Designing a small binder for a Xanthomonadaceae alpha/beta hydrolase

An arginine on a loop of the target, just after a histidine, offers a binder both a positive charge and a long side chain to lie against. It stands at one edge of a broad site on an alpha/beta hydrolase from Xanthomonadaceae, and our sequence may be just one domain of that protein. Every structure and every conclusion about binding here comes from computational prediction, not from measurement.

The target: MRREVSQLGDVPARLQRLLGLAQAAAQRGPVVLAGSSLGAYIAAQVSLQVPVRGLFLMVPPTRMGWMPALDAAPVPISIVHAWHDELIPAAEVIAWAQARAARLLLVDDMHRLGGHVEASARAFAELLETL

The starting minibinder, 88 residues long: MKRNIVFFFLFPDDDADAILEFDEEDEEDEEDIIEKFGEELLKKAKNEEDKESVKVAVRYILEFAKMARKHPADLQVIIVFSISPDDR

That arginine is target R112, and the binder's second helix runs past it toward target F124. The binder's second strand pairs with the target backbone at R2, E4 and S6, and its third strand does so from P30 to S36. Its first strand lies against the target helix bearing R14 and L21. Mutations are always in the binder. Each design is made from the baseline and compared with it, the baseline being the best design so far, initially the starting one.

What happens with D26E and V56T?

Prediction: binding is unchanged, and the baseline stays. In the first helix, the longer glutamate still hydrogen-bonds to the backbone of target M1. In the second, valine rests against target R112 and G114, whereas the more polar threonine only grazes G114 and V117. That lost packing appears affordable.

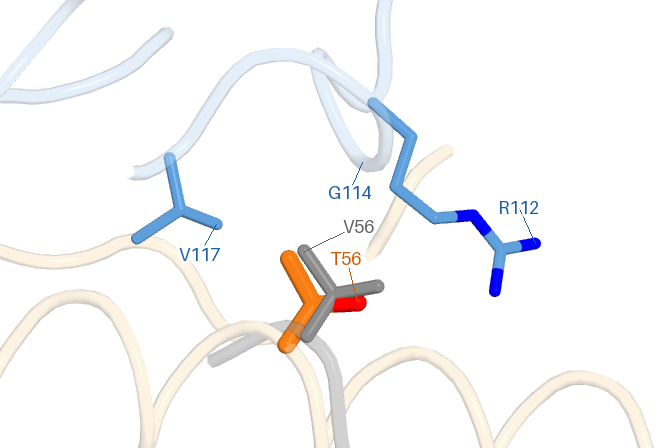
V56T with target R112, G114 and V117; in the close-ups the old side chain is gray, the new one orange and the target blue. Each close-up shows one of several predicted models, with close polar atoms joined by dashes; the text counts only contacts that most of the models share.

How about V77S with D86Y?

Prediction: the design ranks about level with the baseline. In the third strand, valine only brushes target V32 and F124, and serine brushes V32 alone. Loop position 86 makes no lasting contact as aspartate or tyrosine, so there seems little to lose at either place.

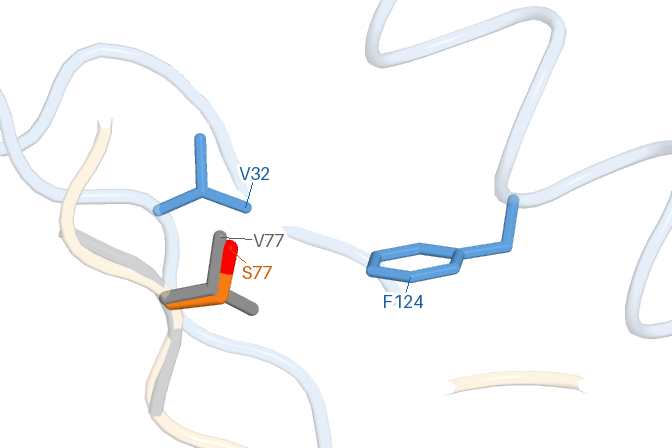
V77S with target V32 and F124.

What if A16E accompanies D26E?

Prediction: computed binding holds steady. A16, in the second strand, lies against target S6, but neither new glutamate settles on the target. The strand also loses its backbone bonds to target S6 and E4, which suggests that this edge tolerates some loosening.

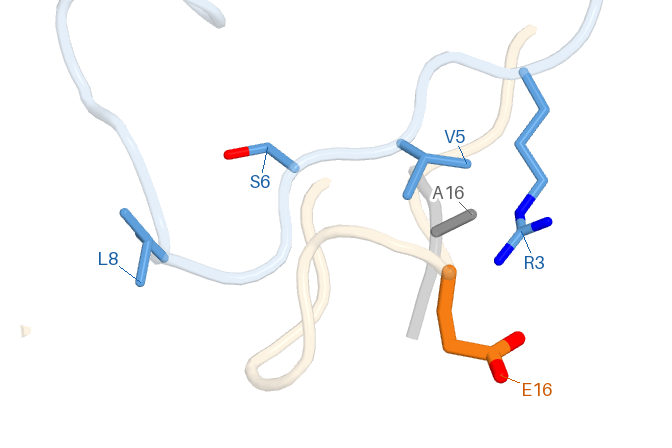
A16E with target R3, V5, S6 and L8.

What do E21D and I78K do?

Prediction: computed binding goes down, and both are dropped. I78, in the third strand, nestles against target L21, A22 and L33. Lysine keeps the backbone pairing but retains only L33 of that patch, and it brings a positive charge near target R28. Meanwhile, D21 loses the backbone bond and packing that E21 makes with target R2. A charge in a greasy patch is a plausible cause, though the mutations are not tested apart.

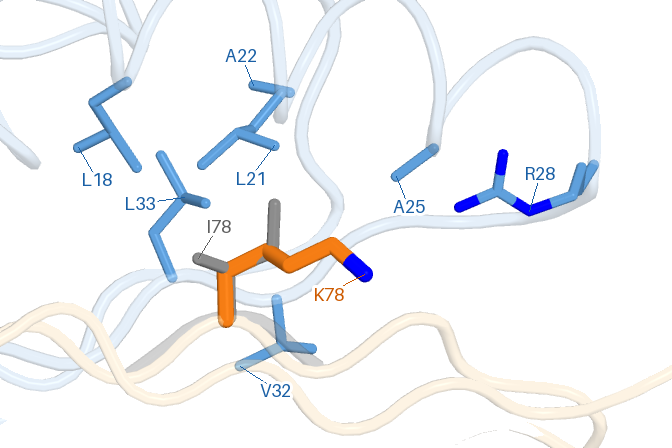
I78K with target L21, A22, R28 and L33.

How does L10F fare with Q76R?

Prediction: the ranking hardly moves. In the first strand, phenylalanine keeps leucine's contacts with target R14 and L38 and also reaches I42. In the third, arginine preserves the backbone bonds to target P30 and V32 and hydrogen-bonds to the backbone of R28, although their like charges sit close. Gains and costs may cancel, or both may be small.

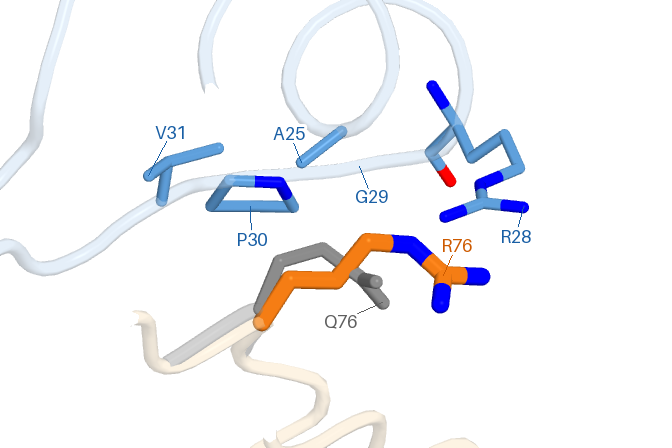
Q76R with target A25, R28, P30 and V31.

What follows from F81S and P85S?

Prediction: the design binds about as well as the baseline. F81, in the third strand, leans on target M58, while serine merely skims S36. In the following loop, P85 gives up faint contacts around target H111. Losing the ring may matter little because binder Y60 and F64 also cover target M58.

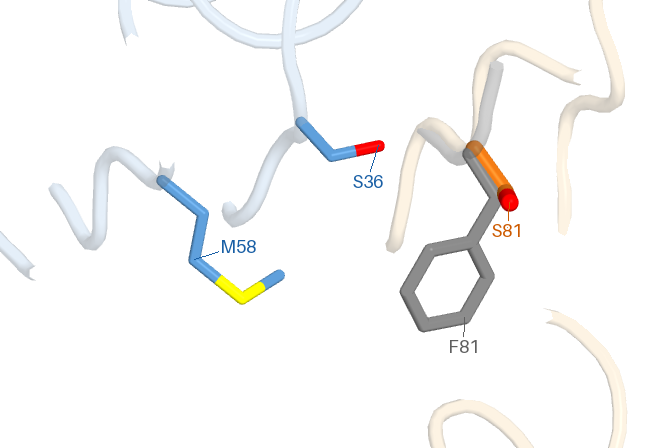
F81S with target S36 and M58.

And F11W with I19V?

Prediction: binding is essentially unchanged. Loop position 11 bonds to target R14 through its backbone, which tryptophan supplies just as well. In the second strand, the shorter valine keeps target L21 but loses the packing on E4 and R17, along with the backbone bond to E4.

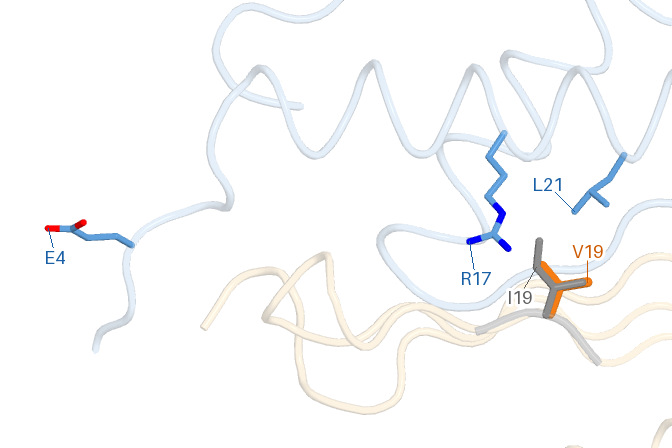
I19V with target E4, R17 and L21.

What if I19V is paired with L75K?

Prediction: the design ranks neither better nor worse. V19 again rests on target L21, now with its backbone bond to E4 intact. In the loop before the third strand, lysine exchanges leucine's contact with target P30 for L131 and keeps V32. Its hydrocarbon stem can probably stand in for leucine here.

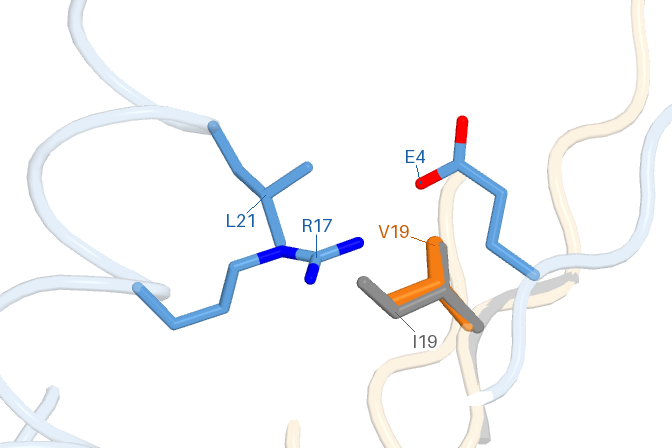
I19V with target E4, R17 and L21.

Where do A16M and E52Q take us?

Prediction: computed binding stays where it is. Methionine leaves target S6 and makes a backbone bond to R14. In the second helix, glutamine barely reaches target R112, against which E52 lies. The salt bridge to that arginine comes from binder E49, which may explain why the charge at 52 is dispensable.

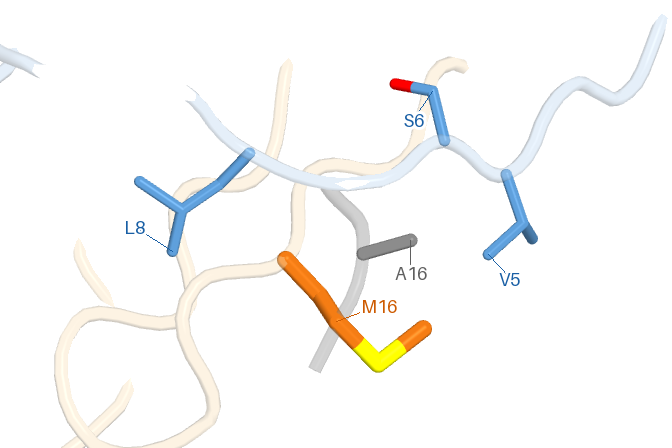
A16M with target V5, S6 and L8.

What should we expect from F22Y and V56A?

Prediction: binding is reduced, so neither is kept. Tyrosine in the second strand loses phenylalanine's hold on target M1, and alanine no longer reaches target R112 or G114. The strand's backbone bonds to target S6 and E4 disappear, as does binder I19's contact with target L21. Several of these losses are tolerated in earlier designs, so their accumulation may be the problem.

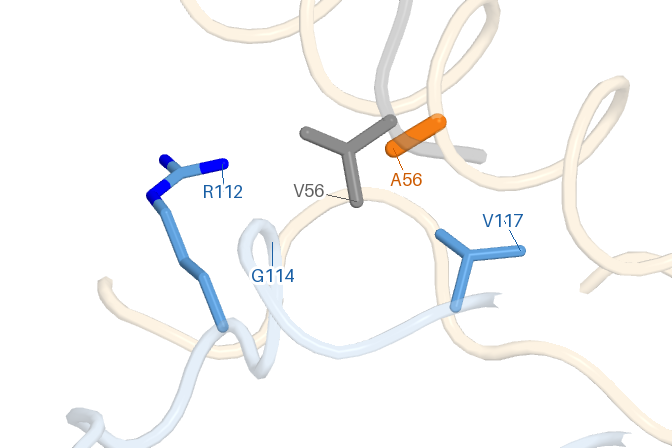
V56A with target R112, G114 and V117.

What about F8Y together with F11W?

Prediction: there is no clear change in computed binding. Tyrosine in the first strand covers target R17, L18 and L21 just as phenylalanine does, and W11 keeps the backbone bond to target R14. The second strand again loses its bonds to target S6 and E4 without evident cost.

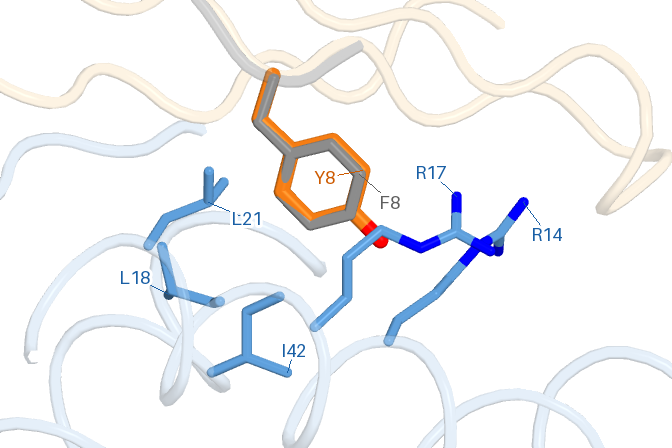
F8Y with target R14, R17, L18 and L21.

Suppose F8Y comes with E52V?

Prediction: the design ranks alongside the baseline. The ring at position 8 holds the same target residues, apparently with room for a hydroxyl. Valine lies against target R112 as glutamate does, another sign that position 52 needs no charge.

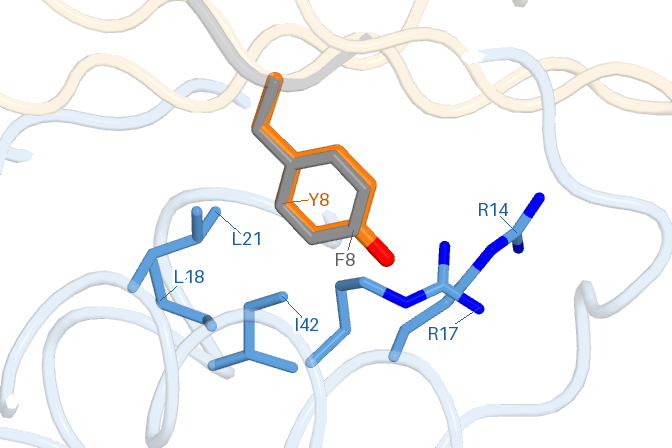
F8Y with target R17, L18, L21 and I42.

What comes of F11Y and A16N?

Prediction: binding remains much the same. Tyrosine preserves the backbone bond to target R14, while asparagine trades packing on target S6 for a glancing contact with V5. None of the side chains tried at either position shifts the ranking.

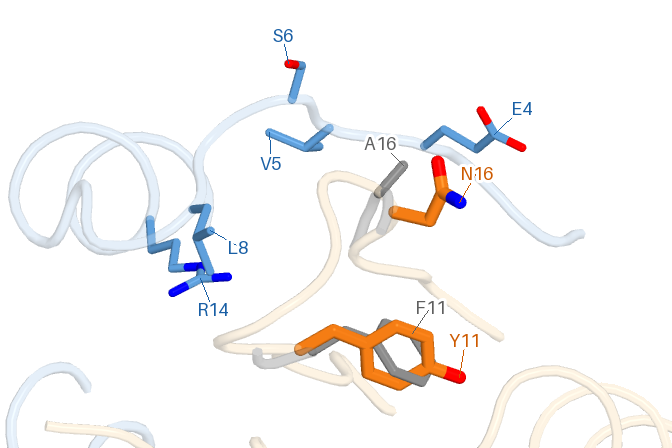
A16N and F11Y with target V5, S6 and R14.

How do S82N and R88E play out?

Prediction: computed binding is level with the baseline. At the end of the third strand, serine hydrogen-bonds to the backbone of target S36, L38 and G39. Asparagine keeps only its own backbone bond to S36 and touches S37. In the binder's tail, glutamate leaves target L87 and forms a salt bridge with R112, but approaches the like charge of target E86. The exchanges may offset each other.

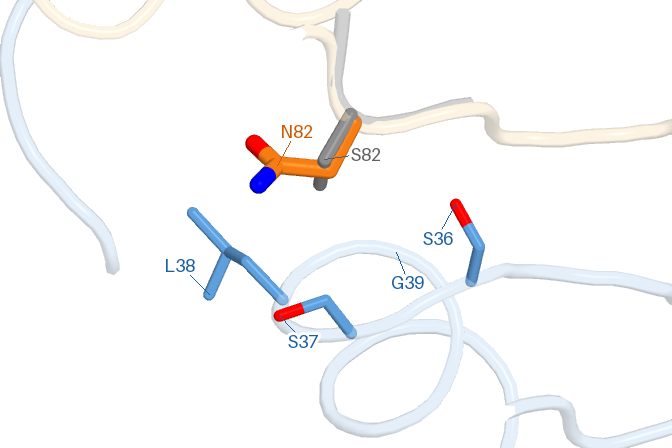
S82N with target S36, S37, L38 and G39.

What is the effect of E49D and F64W?

Prediction: the ranking is effectively unchanged. Both are in the second helix, where aspartate maintains the salt bridge to target R112. Tryptophan keeps target F56, M58, A121 and F124, extends to A34 and G35, and hydrogen-bonds to S120. However, binder Y60 loses its own bond to S120, and binder M67 and I79 lose some packing. The larger ring seems to take over from its neighbours more than it adds.

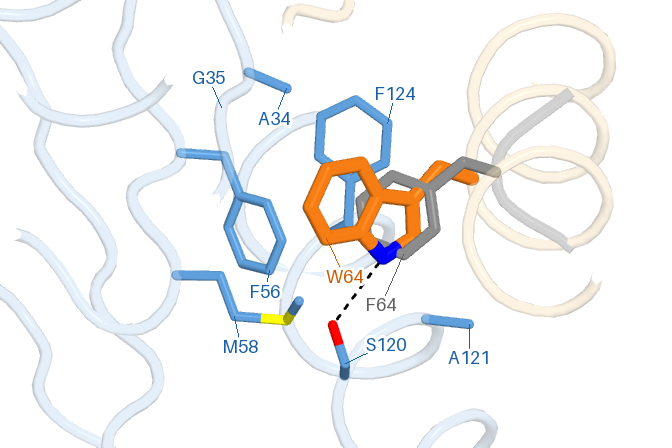
F64W with target A34, F56, M58, S120 and F124.

What happens with L10Y and M67F?

Prediction: the design binds worse and is set aside. Tyrosine keeps target R14 but loses L38. In the second helix, phenylalanine keeps target A121 and A125 but loses methionine's contact with F124. Since phenylalanine is tolerated at 10, size alone is an unlikely problem there. The hydroxyl, an awkward ring at 67, or both could be responsible.

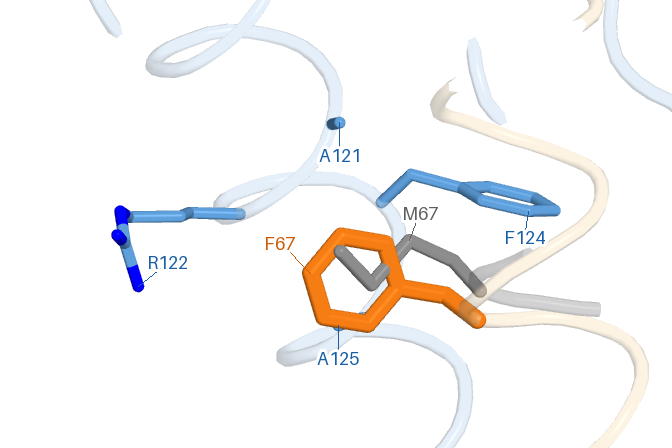
M67F with target A121, F124 and A125.

How about M67I with H71Q?

Prediction: binding is improved, and this design becomes the baseline. Isoleucine lies on target A121, F124 and A125, just as methionine does. In the following loop, glutamine keeps histidine's contact with target L128. A compact, less flexible side chain may suit position 67, but the contacts do not explain the gain or assign it to either mutation. Binder R59 gains a bond to the backbone of target G114, yet that also appears in designs that rank worse.

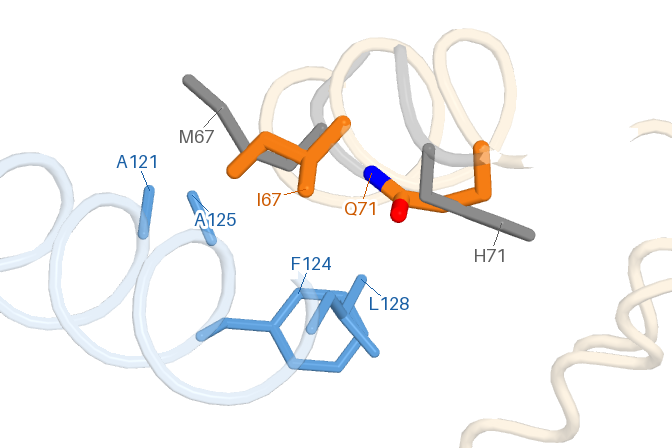
M67I and H71Q with target A121, F124, A125 and L128.

With those mutations in place, what do F7Y and I33E do?

Prediction: computed binding goes up, and both join the baseline. Position 7, in the first strand, has no stable target contact before or after. In the first helix, glutamate touches target M1 as isoleucine does. Elsewhere, binder V6 gains target L21 and binder F81 gains target S36, while binder R59 and I79 each lose a contact. A subtle change in the binder's fold or seating is possible, but the cause is unclear.

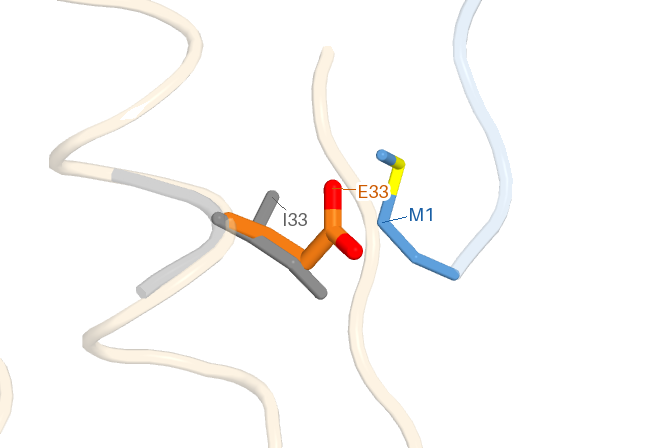
I33E with target M1.

What do we get from D17R and L75Y?

Prediction: the design ranks far worse, and both are discarded. Binder D17, in the second strand, forms a salt bridge with target R14. Arginine gives that up and, although it bridges to target E4, lands near the positive charge of target R17. Binder F11 also loses its backbone bond to target R14. Tyrosine at 75 keeps target P30 and V32 and adds a hydrogen bond to R53, so the charge reversal is the likelier cause, though it is not tested alone.

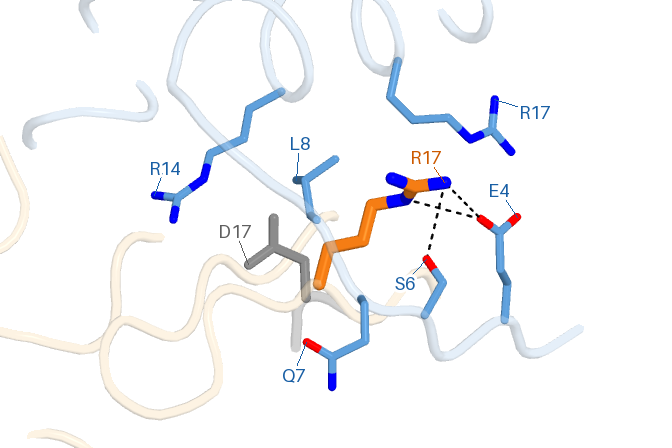
D17R with target E4, S6, R14 and R17.

The best design overall carries F7Y, I33E, M67I and H71Q. It is predicted to bind better than the start, and its interface is modelled with confidence.

Its sequence: MKRNIVYFFLFPDDDADAILEFDEEDEEDEEDEIEKFGEELLKKAKNEEDKESVKVAVRYILEFAKIARKQPADLQVIIVFSISPDDR

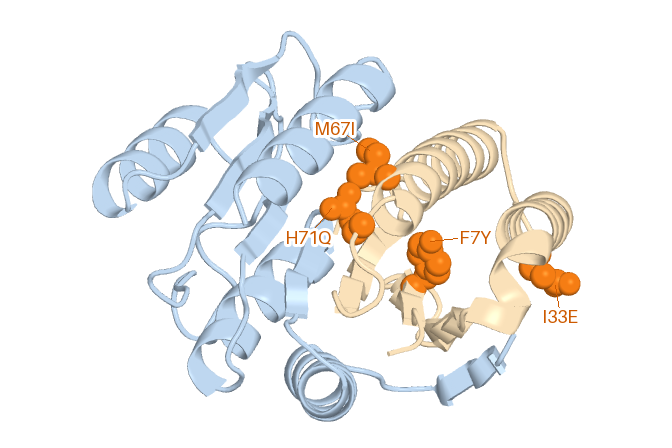
The final complex, with the target pale blue, the binder pale orange and the side chains that differ from the start as orange spheres.

So what does this target want? The predictions favor a binder whose third strand pairs with the target backbone through positions 76, 78, 80 and 82, with nonpolar I78 and V80 against the patch around target L18, L21 and L33. Beside them, they favor an aromatic ring at binder position 8 and leucine or phenylalanine at 10. Along the second helix, the best design sets Y60 and F64 against target M58 and S120, with F64 and the aliphatic I67 covering target F124, and Q71 on target L128. Acidic side chains at binder positions 17, 40 and 49 meet target R14, R3 and R112, although some of these features, including E40, Y60 and V80, are never varied.

Binder positions 11, 16, 52, 77 and 86 look permissive, and extra contacts alone do not ensure better predicted binding. The predictions argue most strongly against arginine at 17 combined with tyrosine at 75. They also disfavor I78K with E21D, F22Y with V56A, and L10Y with M67F. Because the mutations come in pairs, the broader advice is an inference: keep the nonpolar patches covered, and face the target's R14 and R17 with a negative charge.